The target is an antibiotic biosynthesis monooxygenase from Bacillales, possibly just one domain of it. The site spans a helical stretch, a loop and the strand that follows.

Target sequence: MHIIHAHIHVKEEKRDAFLEEVKPLITGSQAEEGNITYRLYEDTEAPNQFVMLEEWVDQKAIDIHNETEHFKNFGKKAKDYFKQAPEVKVFAVTEQ

The binder is a nanobody, numbered sequentially along its chain.

Starting design: EVQLVESGGGLVQAGGSLRLSCVASGITDPDSQRAWYRQPPGNERDWVATILLRFTYYADSVKGRFTVSRDNAKNTLYLQMNSLEPEDTATYYCWDNKYNIWGQGTLVTVSS

Predicted structure:
């Protein structure tokens, strides 16, 4: 199993557009066969700082996800919403 | 051991151009997220540009003037800096996300 934390910093004036545009990404990602979890969380003490918590069965599932239209379409638009690049950490893990 | 080495810094007049290089040595993931940061004299380190998968991201202050790219065959990250301004004067650092490592920096000085 692989866990991904994608840290996302959104421009204050782009918050509503981001939250609307991220919905197709979330829905499409949750529909992928290799997806276990795909959920957006926001820091309760730091508005517009989000993490996408992702769980995938293996690296192949992540590679497939990165080539999907819902991922590519979001990525094309995300440049306008972000204060900075997402910071992505990937962990290969075994559940205890 | 994984190392990052920046080069290409120097003195340039405002409006000029420079191309920075960051060569990675050792075992590195060619798909890892990499970025350029800069530290102006007497200030904190600021984010400049990032390459992540097929996407590039830029700080607002450099959009349209700077271009980040990489050559995976040479394990090298580039920063093309055009239309340089005195405010771009800084030590420029390369960063690799997977190994959380930094280069030693290359100084860029932009004179008016």
């Amino acid at each position: 199993m692989h866990i991904i934390h994608a840290h996302i910093h959104v421009k204050e004036e782009k918050r509503d557009a981001f939250l609307e545009e991220v919905k197709p990404l979330i829905t499409g990602s949750q529909a992928e066969e290799g997806n276990i979890t795909y959920r957006l969380y926001e820091d309760t003490e730091a508005p517009n700082q989000f993490v996408m918590l992702e769980e995938w069965v293996d690296q192949k599932a992540i590679d497939i996800h990165n080539e999907t239209e819902h991922f590519k379409n979001f990525g094309k638009k995300a440049k306008d919403y972000f204060k900075q690049a997402p910071e992505v950490k990937v962990f290969a893990v075994t559940e205890q | 051991e994984v190392q990052l080495v920046e080069s290409g810094g120097g003195l340039v007049q405002a409006g000029g151009s420079l191309r920075l290089s960051c060569v990675a040595s050792g075992i590195t993931d060619p798909d890892s997220q990499r970025a350029w940061y800069r530290q102006p004299p007497g200030n904190e380190r600021d984010w400049v540009a990032t390459i992540l998968l097929r996407f590039t991201y830029y700080a607002d202050s450099v959009k349209g003037r700077f271009t980040v790219s990489r050559d995976n065959a040479k394990n090298t990250l580039y920063l093309q800096m055009n239309s340089l301004e005195p405010e771009d004067t800084a030590t420029y650092y390369c960063w690799d996300n997977k190994y959380n490592i930094w280069g030693q920096g290359t100084l860029v000085t932009v004179s008016s």

Every structure and outcome here is a computed estimate, and none has been measured.

## Variant 1

Q: Binder Phe55 (CDR2) rests on target Phe71 and Gly75, while binder Asn97 (CDR3) hydrogen-bonds to target Val88 and Lys89. Is F55D/N97Y better or worse than the start?

A: Far worse, by prediction, with no reliable pose. A charge replacing a packed ring could be responsible, as could lost hydrogen bonds.

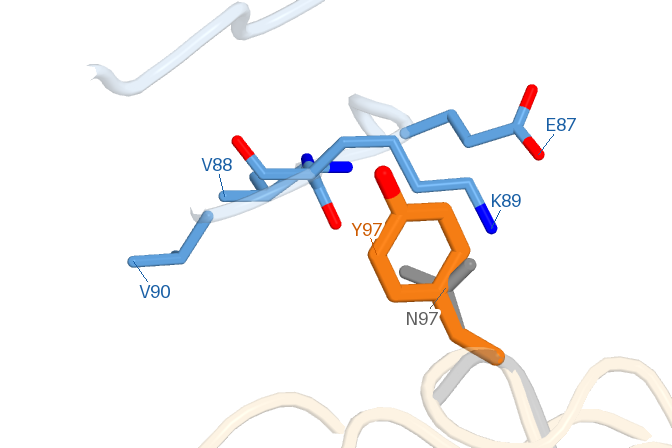
N97Y overlaid on the earlier pose near target Val88 and Lys89, with the old side chain gray, the new orange and the target blue. Each close-up shows one of several predicted models, with close polar atoms joined by dashes; the description keeps to bonds found in a majority of the models.

## Variant 2

Q: In CDR2, Leu52 contacts target Pro86 and Val88, Arg54 bonds with target Asn66 and Glu67, and Thr56 grazes target Lys79. What is expected of L52K/R54G/T56V?

A: Probably much diminished binding. No dependable pose emerges. Lysine may suit that nonpolar patch poorly, but the swaps are not separated.

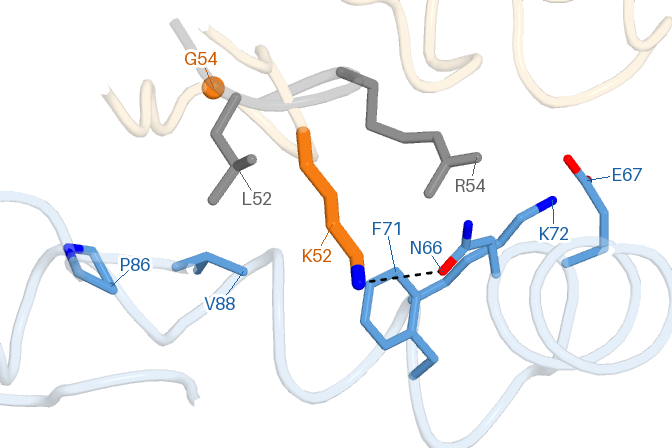
L52K/R54G near target Asn66, Glu67, Pro86 and Val88.

## Variant 3

Q: Binder Gln33 (CDR1) hydrogen-bonds to the backbone of target Pro86 and Val88. Does Q33L help the binder stick?

A: No, predicted binding falls sharply, and the pose becomes uncertain. Leucine's side chain cannot make those bonds, which this design seems to need.

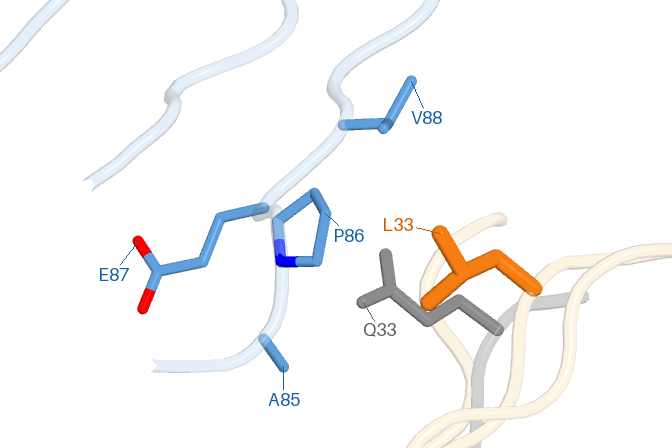
Q33L near target Pro86 and Val88.

## Variant 4

Q: Binder Tyr57 (CDR2) lies against target Phe82, Ala85 and Pro86. Does Y57L leave binding better or worse?

A: Far worse in the model, which cannot place the binder reliably. Leucine probably cannot cover this surface as tyrosine's flat ring does.

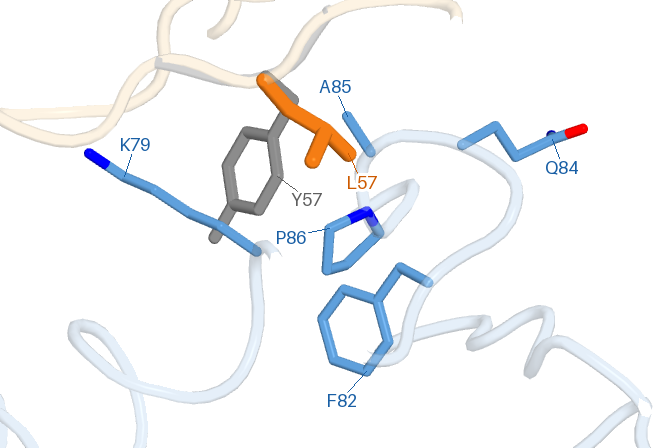
Y57L overlaid on the earlier pose near target Phe82, Ala85 and Pro86.

## Variant 5

Q: Binder Phe55 sits on target Phe71 and Gly75, and binder Thr56 brushes target Lys79. What should F55Y/T56S do?

A: Probably weaken binding greatly, with no settled pose. The added hydroxyl may fit badly against the helix, though serine could contribute.

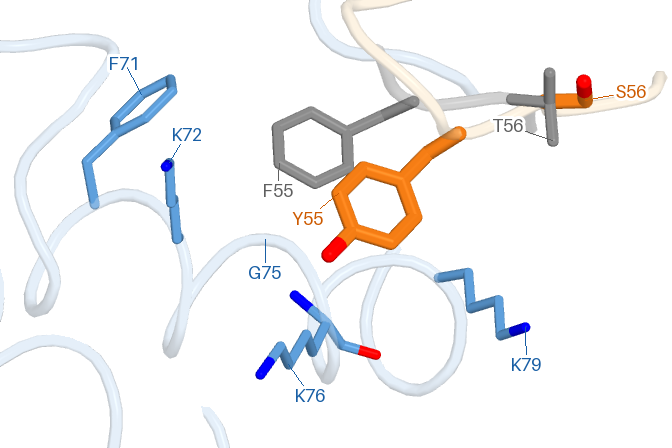
F55Y/T56S near target Phe71, Gly75 and Lys79.

## Variant 6

Q: Binder Arg54 forms a salt bridge with target Glu67 and hydrogen-bonds to target Asn66's backbone. Would R54Q improve binding?

A: Yes, by prediction, and it becomes the running best. Gln54 only skims target Asn66 and Lys72, so the contacts do not explain the gain. Removing a positive charge near a lysine-rich helix may help.

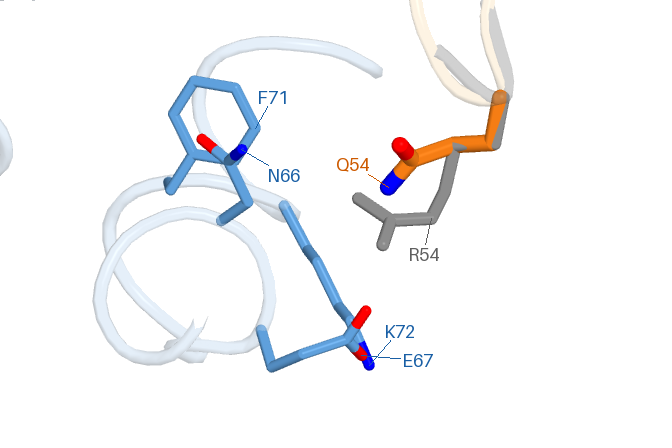
R54Q near target Asn66, Glu67 and Lys72.

## Variant 7

Q: Binder Thr50 (CDR2) rests on target Ala85, and binder Thr56 just reaches target Lys79. Is T50S/T56D better or worse than the running best?

A: Better, as computed, and both swaps carry forward. Ser50 hardly meets target Ala85, while Asp56 gains a salt bridge and a backbone hydrogen bond with target Lys79. Charge pairing is a plausible cause, though neither swap is tested alone.

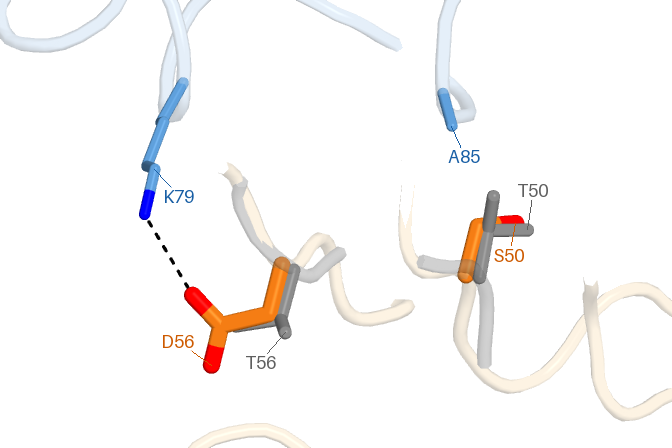
T50S/T56D near target Lys79 and Ala85.

## Variant 8

Q: Binder Tyr57 now covers target Lys79, Phe82, Ala85 and Pro86, and binder Asn97 still bonds to target Val88 and Lys89. What is expected of Y57M/N97F?

A: Probably far poorer binding, without a credible pose. Losing either the ring or the hydrogen-bonding amide could explain it.

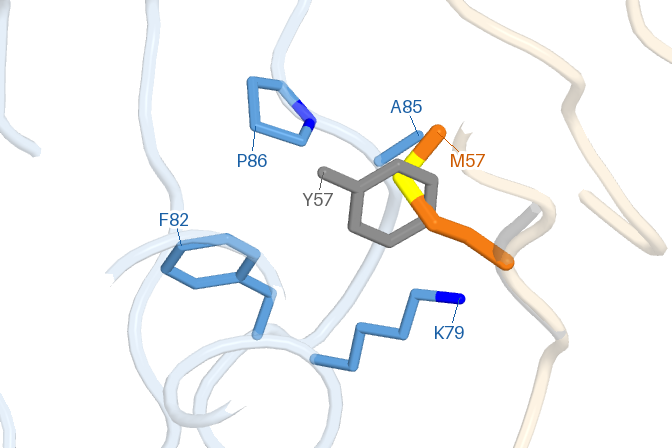
Y57M overlaid on the earlier pose near target Lys79, Phe82 and Pro86.

## Variant 9

Q: Binder Gln33 still holds the backbone of target Pro86 and Val88. Does Q33L help in this background?

A: No, modelled binding worsens. Leu33 settles on target Glu87, and binder Phe55 gains target Lys76. However, binder Leu52 leaves target Pro86 and Val88, and binder Asp56 loses its backbone bond. The new packing apparently fails to compensate.

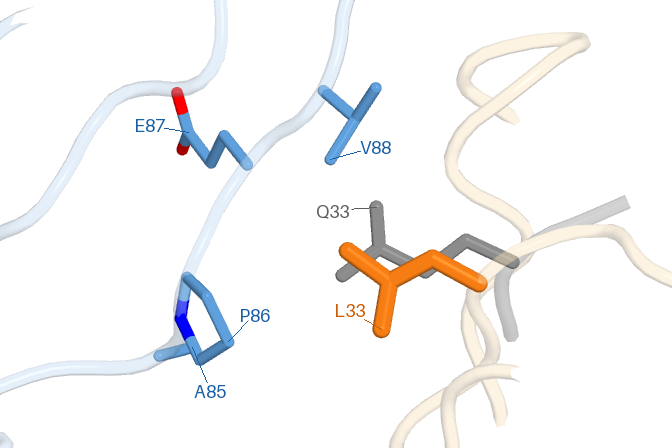
Q33L near target Pro86, Glu87 and Val88.

## Variant 10

Q: Binder Leu52 touches target Pro86 and Val88, while binder Tyr57 spans target Lys79, Phe82, Ala85 and Pro86. Is L52I/Y57F better or worse?

A: Worse, by prediction. Phe57 keeps the ring's contacts, but Ile52 retains only target Pro86. Binder Asp56 and Asn97 lose hydrogen bonds to target Lys79 and Lys89 respectively, and binder Asp31 nears the like-charged target Asp63. Together these suggest a less favorable seating.

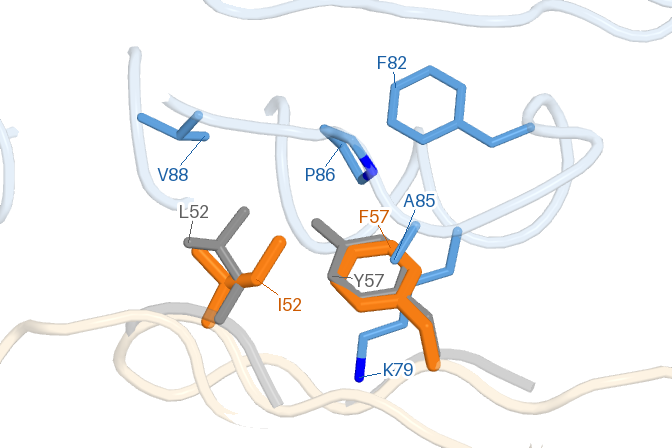
L52I/Y57F near target Phe82, Pro86 and Val88.

## Variant 11

Q: Binder Leu53 (CDR2) leans on target Asn66 and Phe71, and binder Tyr57 on the patch around target Phe82. What should L53H/Y57W do?

A: Probably reduce binding severely, leaving the pose unresolved. Histidine may be too polar here, or tryptophan too bulky.

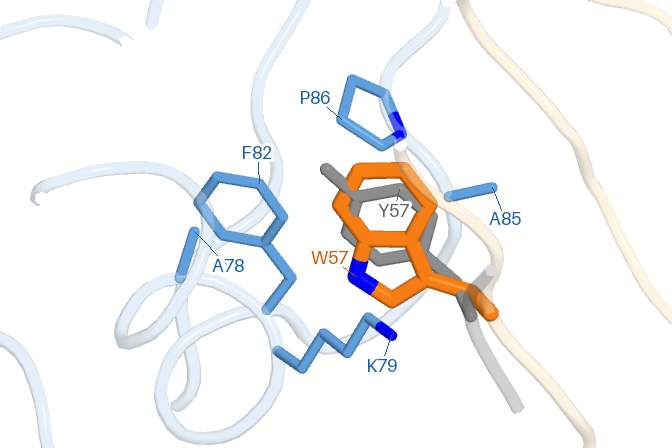
Y57W near target Lys79, Phe82 and Pro86.

## Variant 12

Q: Binder Ser32 (CDR1) has no lasting contact, Gln33 bonds to target Pro86 and Val88, and binder Ser50 grazes target Ala85. Does S32A/Q33L/S50T improve binding?

A: Yes, predicted binding improves, making this the running best. Ala32 stays clear, Leu33 meets target Val88, and Thr50 meets target Pro86. The binder's framework Trp47 gains target Phe82, and its Tyr57 hydrogen-bonds to target Gly75's backbone. Binder Phe55 trades target Phe71 for Lys76, and binder Leu52 loses its packing. Since Q33L alone scores poorly, its companions probably allow a seating that suits leucine.

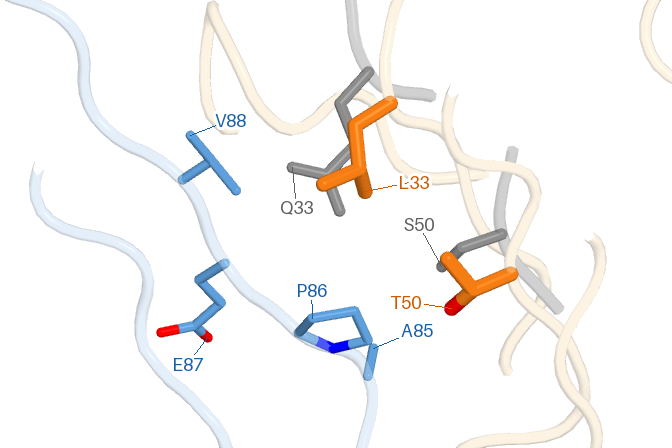
Q33L/S50T near target Pro86 and Val88.

## Variant 13

Q: Binder Arg34 (CDR1) makes no stable contact, Leu53 touches target Asn66 and Phe71, and binder Asp56 pairs with target Lys79. Is R34K/L53Y/D56T better or worse?

A: Far worse, as modelled. Lys34 stays clear, and Tyr53 keeps the packing while adding a hydrogen bond to target Asn66. Thr56 forfeits the bonds to target Lys79, and binder Leu33 slips from target Val88 to Pro86. These losses may outweigh the gain.

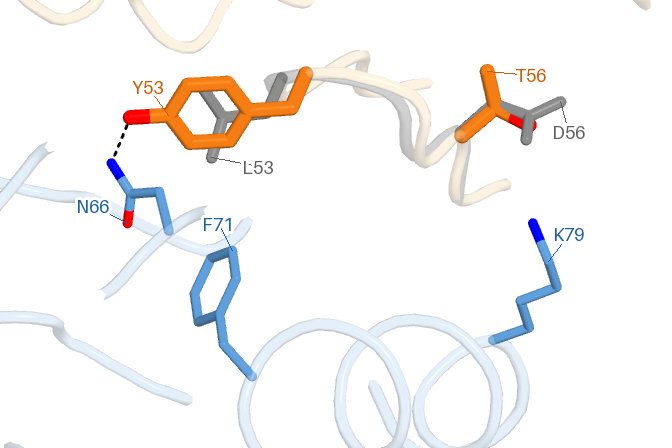
L53Y/D56T near target Asn66, Phe71 and Lys79.

## Variant 14

Q: Binder Asp31 (CDR1) has no regular partner, Leu33 rests on target Val88, and binder Asp56 bridges to target Lys79. What is expected of D31E/L33Q/D56T?

A: Probably diminished binding. Glu31 finds no partner, Gln33 regains its backbone bonds, and several contacts revert to the earlier arrangement. Thr56 again only brushes target Lys79, so the missing salt bridge is a reasonable suspect.

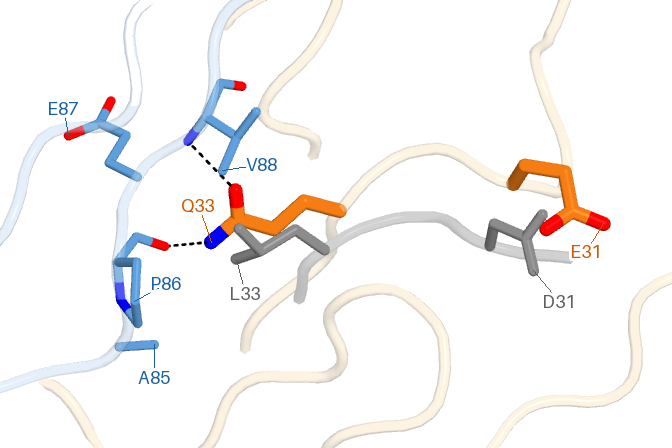
D31E/L33Q near target Pro86 and Val88.

## Variant 15

Q: Binder Thr50 touches target Pro86, and binder Phe55 lies along target Lys72, Gly75 and Lys76. Would T50N/F55Y strengthen binding?

A: No, computed binding drops steeply, with no trustworthy pose. Both swaps add polarity at packed positions, and either could be responsible.

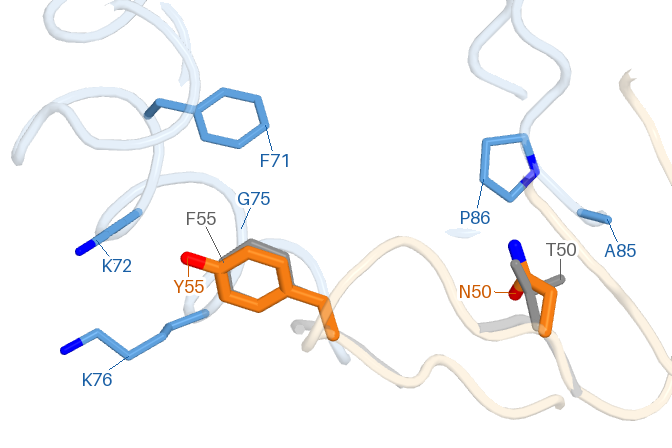
T50N/F55Y overlaid on the earlier pose near target Gly75 and Pro86.

## Variant 16

Q: Binder Leu33 and Asn97 both contact target Val88, the latter with a backbone hydrogen bond, and binder Phe55 lies over target Gly75. Is L33K/F55L/N97L better or worse?

A: Far worse, by prediction, with no convincing pose. Charge beside a valine, a lost ring and a lost amide are all possible causes.

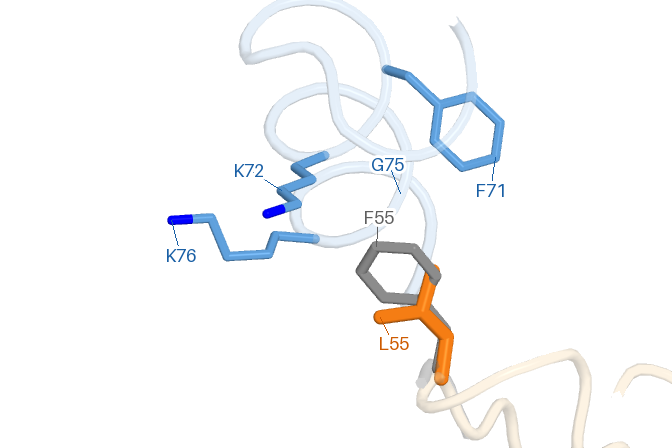
F55L overlaid on the earlier pose near target Lys72, Gly75 and Lys76.

## The resulting design

Variant 12 is the overall best, carrying S32A/Q33L/R54Q/T56D relative to the start. Its predicted binding is far better, and its interface is modelled with confidence.

Final design: EVQLVESGGGLVQAGGSLRLSCVASGITDPDALRAWYRQPPGNERDWVATILLQFDYYADSVKGRFTVSRDNAKNTLYLQMNSLEPEDTATYYCWDNKYNIWGQGTLVTVSS

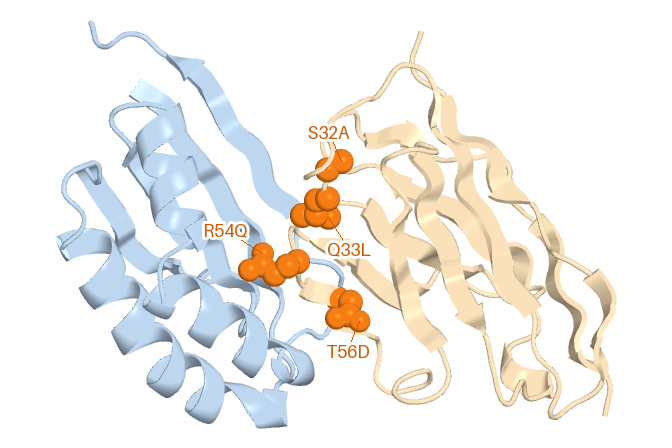
The final complex, with target pale blue, binder pale orange and changed side chains as orange spheres.

## What this target wants

The predictions favor binder Tyr57 against target Ala78, Lys79 and Phe82, and an acidic residue at binder position 56 to pair with target Lys79. Along the helical stretch, they favor binder Phe55 over target Gly75, where the missing side chain leaves room for a ring. Binder Leu53 covers target Asn66 and Phe71, and neutral glutamine is preferred to arginine at binder position 54.

At the strand, the predictions favor binder Asn97 bonding to target Val88's backbone. Binder Leu33 packs on that valine, but is favored only alongside Ala32 and Thr50. The framework also contributes, with Trp47 on the target loop from Phe82 to Ala85, Asp60 paired with target Lys11, and Lys63 with target Asp80.

The predictions argue against shortening Tyr57 to leucine. More tentatively, since these swaps come in groups, they disfavor other replacements of binder Tyr57, Phe55 or Asn97, loss of Asp56, and added charge or polarity at the packed positions.